# Editing a nanobody against mouse Tldc2

A phenylalanine in a short loop, flanked by arginine-bearing helices, marked the site examined here on mouse TLD domain-containing protein 2 (Tldc2). The binder was a 119-residue nanobody, numbered sequentially along its chain rather than by an antibody scheme. Every structure and outcome came from computation, and none from an assay.

Target sequence: MEDTLSGEEGEEEEEEEPAPAPAPQDPVEPQLTEASQVLGASEIKQLSLHLPPRVTGHPWSLVFCTSRDGFSLRRLYRQMEGHSGPVLLLLRDQDGQMFGAFSSSAIRLSKGFYGTGETFLFSFSPQLKVFKWTGHNSFFVKGDLDSLMMGSGSGQFGLWLDGDLYHGGSYPCATFNNEVLARREQFCIKELEAWVLS

Starting nanobody: EVQLLESGGGEVQPGGSLRLSCAASGFTFDDYAISWYRQAPGKQREWVSTIYSGGSTNYAESVKGRFTISRDNAKNTLYLQMSSLRAEDTAVYYCATDTWSGGEYVDYWGQGTLVTVKP

Co-folded model of the target and the binder:
């Protein structure tokens, strides 16, 4: 399981980085402030290797989960108040599939799309696939009162969640050129977690 | 004024059953999802179950198959039928709803009803 190359180097790329990082951060294992109900240790380690360098070394703090806070997108938005991001959304559906998104900024109500090209979608089936920005549009995140959308284009969305956080959908979209994230295009959410990585 | 009033809690033996009720007033009950939560001593509050305005239901894994949520829109009442109760189900049970009014999201909670599962 060990990442043989992530002892890095990495100079980072900077999507929004204004200045050089003072020292490389160790990309080994993220620290979570509590256990995830969606991903186990192996999945967390795999996903962490794809996160932007600016979050390396920051703990993951759980700010919302459906098992504690209930199935409400409006409560998710409320719990996000005061946070600037970046955010991991981790989902498990009723079929047991694990997938989600990394958002460059906090999940919030918005009048249009926002975010940056650091945003990506991912799925485990059971191997991790990461769907990064294609550069074809900038439709990263849009938070409506009764829905959350990530990725769009040509009438299709990459990840969509309803206001009750019960139903969702996923289609290939131009923003990420993603596969369907769940087993099928429509899914029922079993658990959703939102983690802030700052 | 929105009010949620829980009832039906009590003591029960393991394997027993209870039915909780939540009487709702002060809002259009039929239009909103309504949920049960519980809090055991010294633990964080956790979600138990939700029934949505359209009648769909969802359950925490720990209660699935043992608890049944339902609503009677004519009586503005939410129910939780609990069966096969276990010691870990001991908690104060709350009903809660989220309403949207005047461009603002507002949480409402009942005061809770205690369920004790004793050996």
């Amino acid at each position: 399981m060990e990442d043989t190359l992530s002892g890095e180097e990495g100079e980072e790329e900077e999507e929004e980085e204004p200045a050089p990082a003072p020292a490389p951060q160790d990309p080994v294992e993220p620290q979570l402030t509590e256990a995830s109900q969606v991903l186990g240790a192996s999945e967390i380690k795999q996903l962490s290797l794809h996160l932007p360098p600016r979050v390396t070394g920051h703990p993951w703090s759980l700010v919302f989960c459906t098992s504690r806070d209930g199935f409400s997108l409006r409560r998710l938005y409320r719990q996000m108040e005061g946070h600037s991001g970046p955010v991991l959304l981790l989902l498990r559906d009723q079929d047991g599939q694990m997938f989600g998104a990394f958002s460059s900024s906090a999940i919030r109500l918005s009048k249009g799309f926002y975010g940056t090209g650091e945003t990506f979608l991912f799925s485990f089936s059971p191997q991790l696939k990461v769907f990064k920005w294609t550069g074809h549009n900038s439709f990263f995140v849009k938070g409506d009162l009764d829905s959350l959308m990530m990725g769009s284009g040509s009438g299709q969305f990459g990840l969509w969640l309803d206001g009750d956080l019960y139903h969702g959908g996923s289609y290939p979209c131009a923003t990420f050129n993603n596969e369907v994230l769940a087993r099928r295009e429509q899914f029922c959410i079993k658990e959703l977690e939102a983690w802030v990585l700052s | 004024e929105v009010q949620l009033l829980e009832s039906g809690g009590g003591e029960v033996q393991p394997g027993g059953s209870l039915r909780l009720s939540c009487a709702a007033s002060g809002f259009t009950f039929d239009d909103y999802a309504i949920s049960w939560y519980r809090q055991a001593p010294g633990k964080q509050r956790e979600w138990v179950s939700t029934i949505y305005s359209g009648g769909s239901t969802n359950y925490a894994e720990s209660v699935k198959g043992r608890f049944t949520i339902s609503r009677d829109n004519a009586k503005n009442t939410l129910y939780l039928q609990m069966s096969s109760l276990r010691a870990e189900d001991t908690a104060v049970y709350y009903c809660a709803t989220d309403t949207w009014s005047g461009g603002e999201y507002v949480d409402y909670w009942g005061q809770g009803t205690l369920v004790t599962v004793k050996p």

## Round 1

After Asn58→Ile in CDR2 and Trp100→Ile in CDR3, the binder showed predicted affinity as poor as that of the starting design. Neither sequence settled into a reliable position on the target, so there were no contacts to compare. Both isoleucines were dropped.

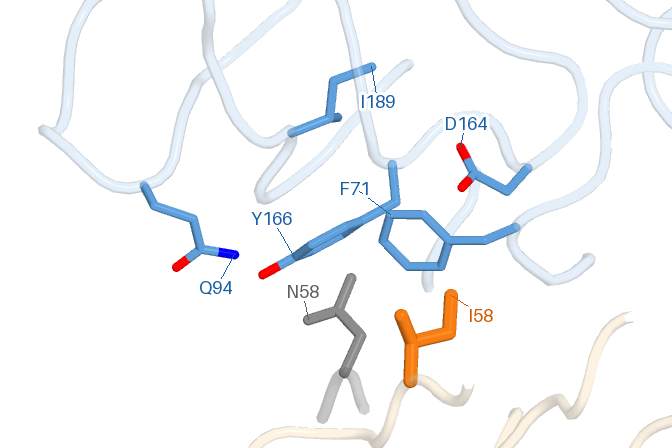
Asn58→Ile is shown with the old side chain in gray, the new one in orange, and target residues including Phe71, Asp164 and Tyr166 in blue. These views use one predicted model apiece and draw its polar contacts as dashes; the text counts only contacts that most of the models share.

## Round 2

With Asp30→Ser and Ser35→His in CDR1 and Trp100→Tyr in CDR3, predicted affinity probably stayed level with the start. The nanobody's placement remained uncertain, and the starting sequence was retained.

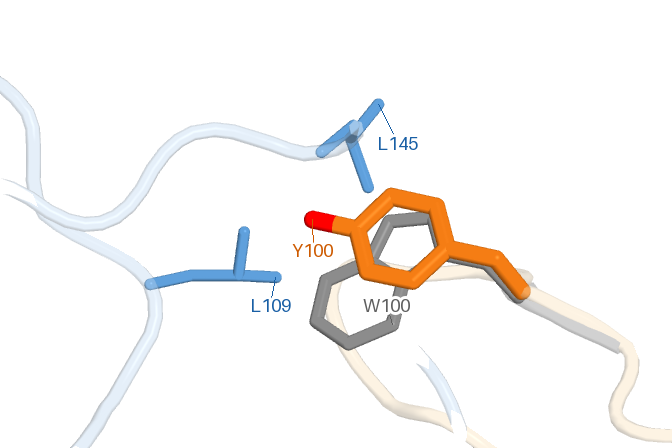
Trp100→Tyr is shown with target Leu109 and Leu145, the old binder overlaid on the new pose.

## Round 3

The Tyr105→Trp variant, edited in CDR3, was predicted to engage the target as poorly as the start did. A larger aromatic ring alone did not establish a dependable binding mode, and the start remained the best design so far.

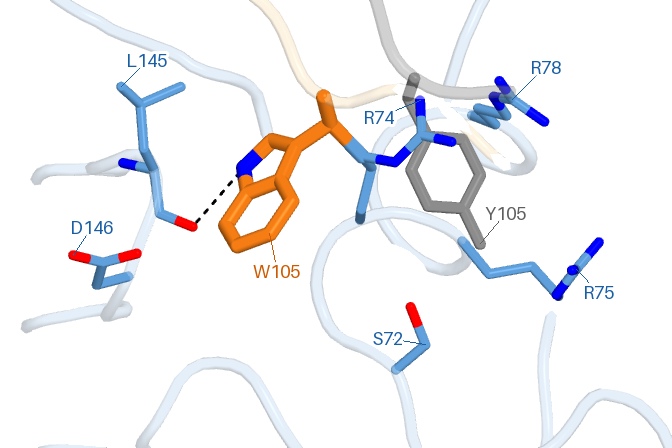
Tyr105→Trp is shown with target residues including Arg74, Arg75, Arg78 and Leu145.

## Round 4

After Ala33→Glu in CDR1 and Tyr105→Trp in CDR3, the binder showed a large predicted gain in affinity over the start. A defined interface appeared. Binder Glu33 formed a hydrogen bond to target Ser72, which alanine's methyl group could not have done. Binder Trp105 rested against target Arg74, Arg78 and Leu145, a suitable setting for an indole, which can cover both leucine and the long side chains of arginines.

Because Trp105 alone had not helped in round 3, Glu33 made the difference between the two variants. Whether it would have sufficed without the tryptophan was not tested. Both edits were carried forward.

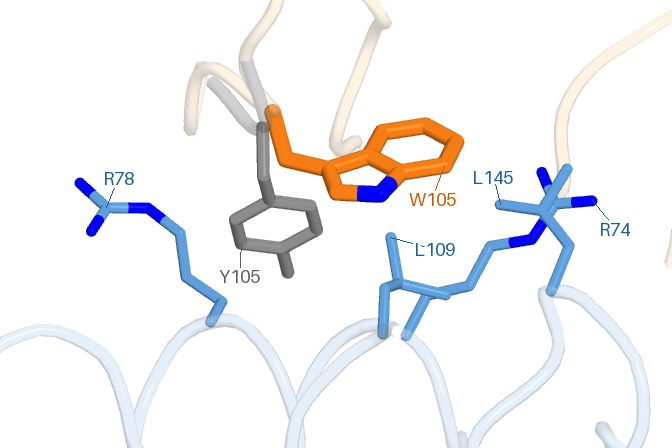
Tyr105→Trp is shown with target Arg74, Arg78, Leu109 and Leu145, the old binder overlaid on the new pose.

## Round 5

With Asp30→Ser in CDR1 and Gly103→Asp and Glu104→Thr in CDR3, modelled affinity probably stayed level with the best design so far. Binder positions 30 and 103 made no lasting contact before or after, while Thr104 gained a hydrogen bond to target Glu81 that the glutamate had lacked.

In the binder's framework, Gln44 came against target Arg68, but Trp47 lost a backbone hydrogen bond with target Ser67. These shifts may have offset each other. The edits were not kept.

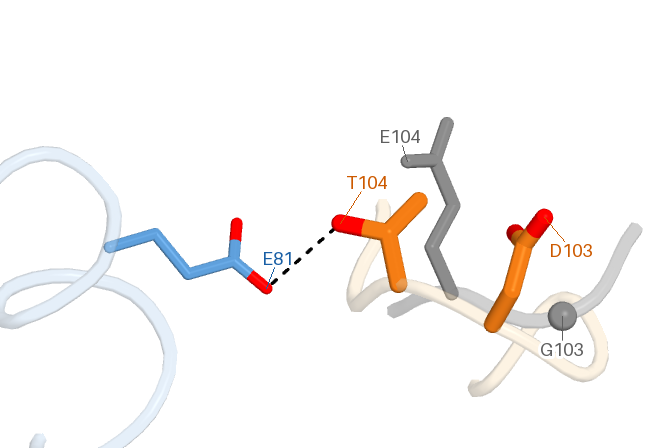
Glu104→Thr and Gly103→Asp are shown with target Glu81.

## Round 6

The variant with Thr97→Tyr and Asp107→Trp, both in CDR3, was predicted to engage the target less strongly than the best design so far. Binder Thr97 had grazed target Arg75, whereas the tyrosine found no stable partner. Binder Asp107 had formed a salt bridge with Arg75 and lain against target Arg78. Trp107 touched both arginines but offered no countercharge.

Binder Asp98 also lost its salt bridge to Arg75, and framework contacts with target Ser67 and Asp69 disappeared, despite new packing elsewhere on target Phe71 and Arg78. Depriving Arg75 of both salt bridges was a plausible cause, though either bulky replacement could have contributed. Both were discarded.

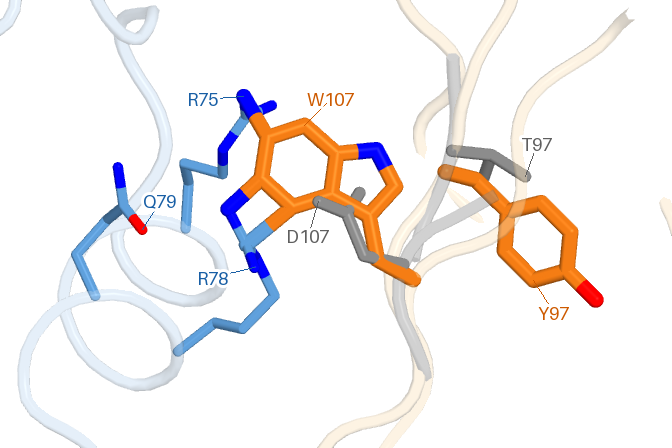
Asp107→Trp and Thr97→Tyr are shown with target Arg75, Arg78 and Gln79.

## Round 7

After Thr99→Glu, Trp100→Tyr and Val106→Thr in CDR3, the binder showed a computed gain in affinity over the best design so far. None of the old residues had held a steady contact. Now binder Tyr100 leaned on target Leu109 and Thr106 brushed target Arg78, while Glu99 remained unengaged. Binder Gln44 and Asp98 gained packing against target Arg68 and Arg78, respectively, and binder Tyr37 lost its hydrogen bond to target Arg75.

The smaller ring at position 100 may have fitted better beside the leucine, although it had not rescued the unplaced binder in round 2. No edit could be credited alone, and all three were carried forward.

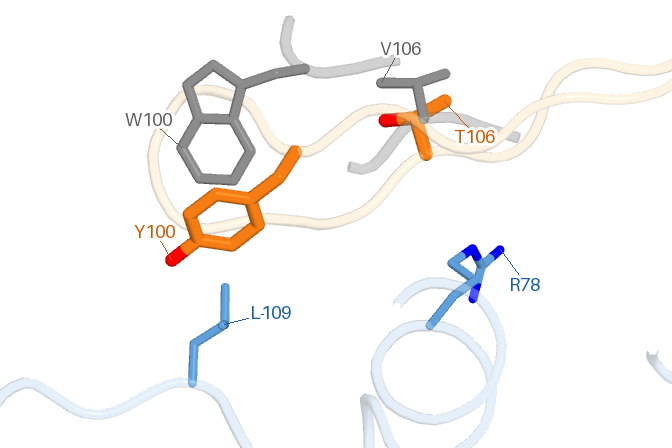
Trp100→Tyr and Val106→Thr are shown with target Arg78 and Leu109.

## Round 8

With Asp30→Ser, Gly103→Lys and Glu104→Thr, predicted affinity probably remained about that of the best design so far. Lysine could in principle have paired with target Glu81, but binder positions 103 and 104 only skimmed that residue, as before, and position 30 stayed out of contact. Binder Arg45 also drew near the like-charged target Arg75. The edits were set aside.

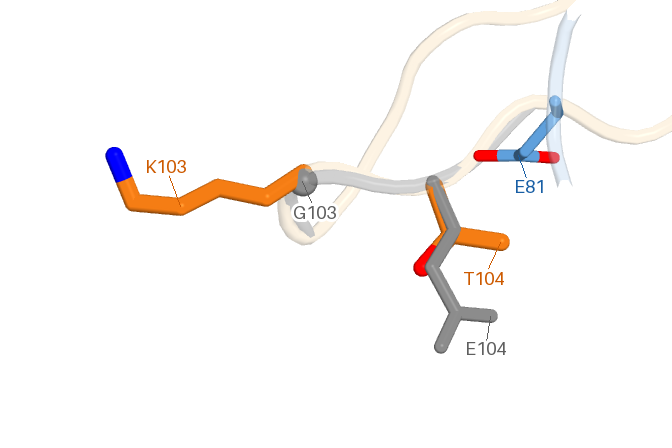
Gly103→Lys and Glu104→Thr are shown with target Glu81.

## Round 9

The Asp30→Ser, Gly103→Asp and Glu104→Thr variant was modelled as engaging the target about as strongly as the best design so far. Contacts were unchanged, and the Thr104 hydrogen bond from round 5 did not return. Opposite charges at binder position 103 had now fared alike, suggesting that its contact with target Glu81 was too slight for charge to matter. Nothing was kept.

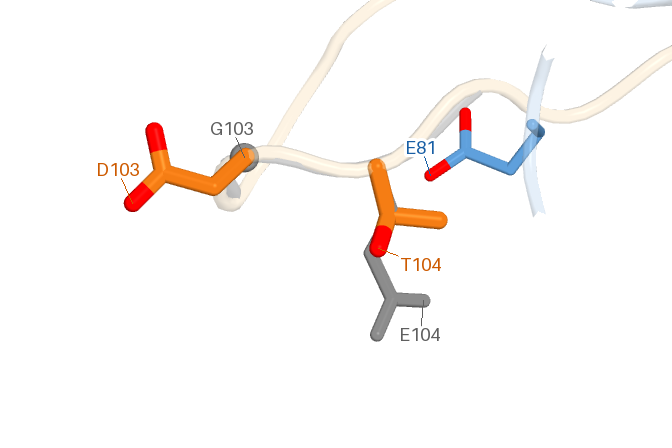
Gly103→Asp and Glu104→Thr are shown with target Glu81.

## Round 10

After Glu104→His and Asp107→Gln in CDR3, the binder showed roughly the same predicted affinity as the best design so far. Binder His104 turned a marginal contact with target Glu81 into a hydrogen bond. Neutral Gln107 gave up the salt bridges to target Arg75 and Arg78 but still lay against both.

Binder Asp31 and Glu33 picked up contacts with target Arg74, and binder Tyr37 regained its hydrogen bond to Arg75. These gains may have compensated for the lost charge, and unlike in round 6, binder Asp98 lost nothing. Neither edit was adopted.

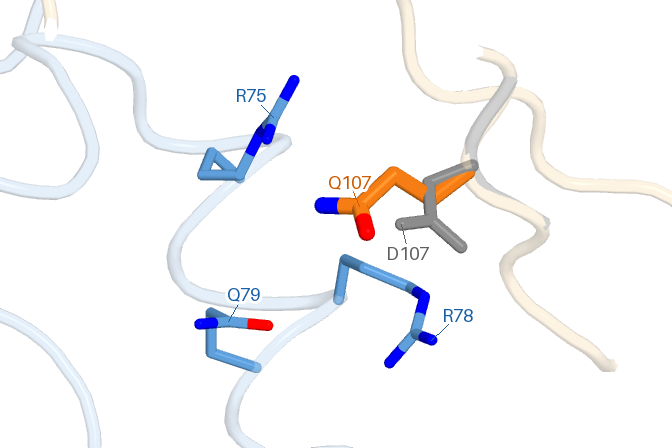
Asp107→Gln is shown with target Arg75, Arg78 and Gln79.

## Round 11

With Tyr52→Phe in CDR2 and Trp105→Phe in CDR3, computed affinity probably sank below the best design so far. Lacking a hydroxyl, binder Phe52 still touched target Asp164 but lost the hydrogen bond to the backbone of target Phe71. Binder Phe105 kept the tryptophan's neighbours, target Arg74, Tyr77, Arg78, Glu81, Leu109 and Leu145, yet lost a backbone hydrogen bond with Glu81.

Binder Tyr37 and Asp98 also lost packing, while Asn58 and Tyr100 gained some. The missing hydrogen bonds or the smaller ring at 105 could have explained the decline, but the edits were not tested separately. Both were rejected.

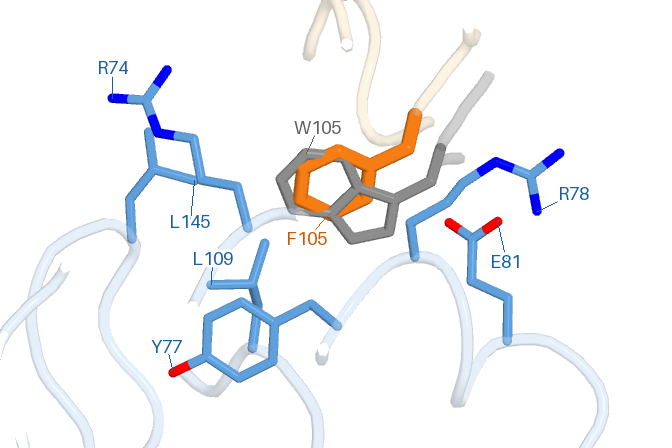
Trp105→Phe is shown with target Arg74, Tyr77, Arg78, Glu81, Leu109 and Leu145.

## Round 12

The variant with Asp30→Ser, Gly103→Asp, Glu104→Thr and Thr106→Glu was predicted to engage the target slightly more strongly than the best design so far. The contacts did not explain this: binder position 30 remained free, 103 and 104 still grazed target Glu81, and 106 still grazed target Arg78.

Only Glu106 distinguished this variant from round 9, so a weak attraction to the nearby arginine was a possible reason. All four edits were carried forward.

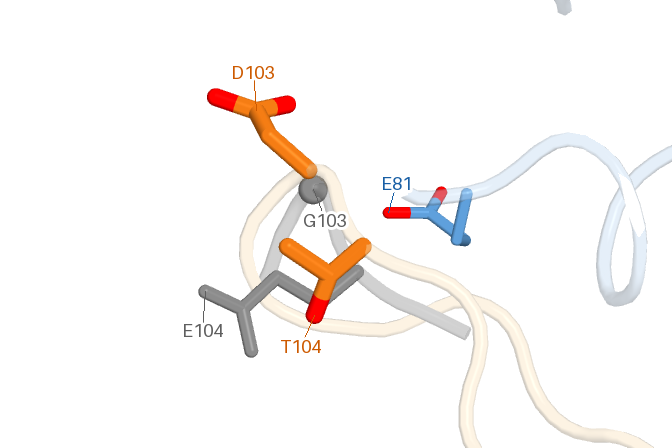
Gly103→Asp and Glu104→Thr are shown beside target Glu81.

## Round 13

After Thr97→Val and Glu106→Thr in CDR3, the binder showed approximate parity in predicted affinity with the best design so far. Neither residue at binder position 97 held a contact, and position 106 stayed at the fringe of target Arg78. Binder Tyr37 and Trp109 gained contacts with target Arg75, while binder Tyr52 lost a hydrogen bond to the backbone of target Asp164. Removing Glu106 had little apparent cost, suggesting that any benefit from its charge was small. The edits were not retained.

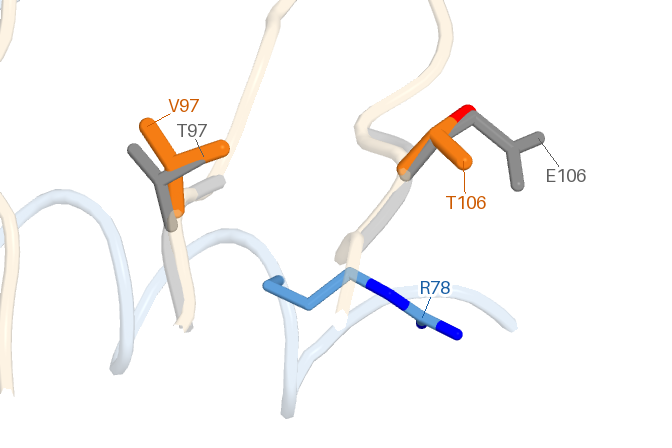
Glu106→Thr and Thr97→Val are shown with target Arg78.

## Round 14

With Ser35→His in CDR1 and Asp103→Arg and Glu106→Thr in CDR3, expected affinity probably stayed level with the best design so far. Binder His35 reached target Arg75, which the serine had not, and binder Tyr37 formed a hydrogen bond to the same arginine. Binder positions 103 and 106 remained peripheral. The added contacts brought no clear net benefit, and the edits were dropped.

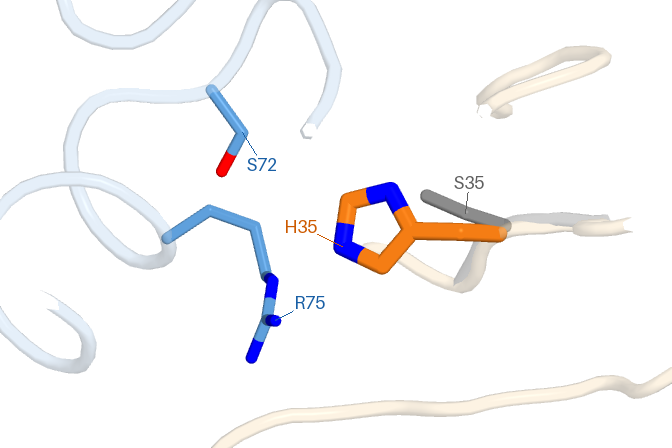
Ser35→His is shown with target Ser72 and Arg75.

## The resulting design

The overall best was the round 12 design, which had a confidently modelled interface and far better predicted binding than the start. It carried Asp30→Ser, Ala33→Glu, Thr99→Glu, Trp100→Tyr, Gly103→Asp, Glu104→Thr, Tyr105→Trp and Val106→Glu.

Final nanobody: EVQLLESGGGEVQPGGSLRLSCAASGFTFSDYEISWYRQAPGKQREWVSTIYSGGSTNYAESVKGRFTISRDNAKNTLYLQMSSLRAEDTAVYYCATDEYSGDTWEDYWGQGTLVTVKP

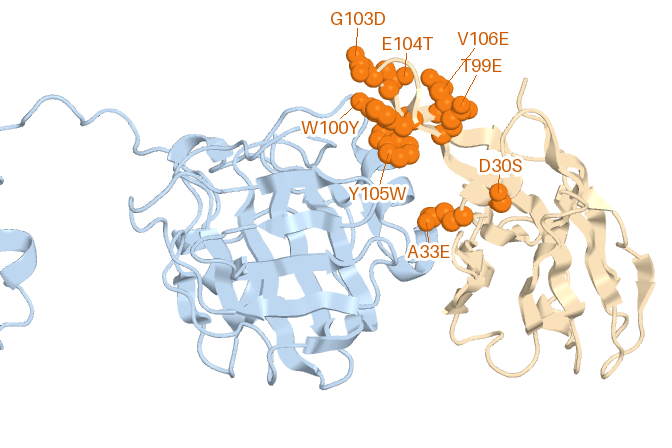
The whole final complex is shown with the target in pale blue, the binder in pale orange, and side chains that differ from the start as orange spheres.

The predictions favored a binder with a hydrogen-bond acceptor, Glu33, facing target Ser72, together with a large aromatic, Trp105, against target Arg74, Tyr77, Arg78 and the neighbouring leucines. Binder Tyr100 added a ring against target Leu109, and Tyr52 offered a hydroxyl to the target backbone at Phe71 and Asp164. Acidic binder residues Asp98 and Asp107 paired with target Arg75, with Asp107 also reaching Arg78, although glutamine at 107 was tolerated alongside His104. Framework residues Tyr37, Gln44 and Trp47 covered the target stretch from Arg68 to Phe71.

Binder positions 30, 103, 104 and 106 accepted varied side chains with little effect. The predictions argued against two paired changes: placing bulky aromatics at 97 and 107, which cost salt bridges to target Arg75, and reducing Tyr52 and Trp105 to phenylalanine, which preserved their packing partners but sacrificed hydrogen bonds.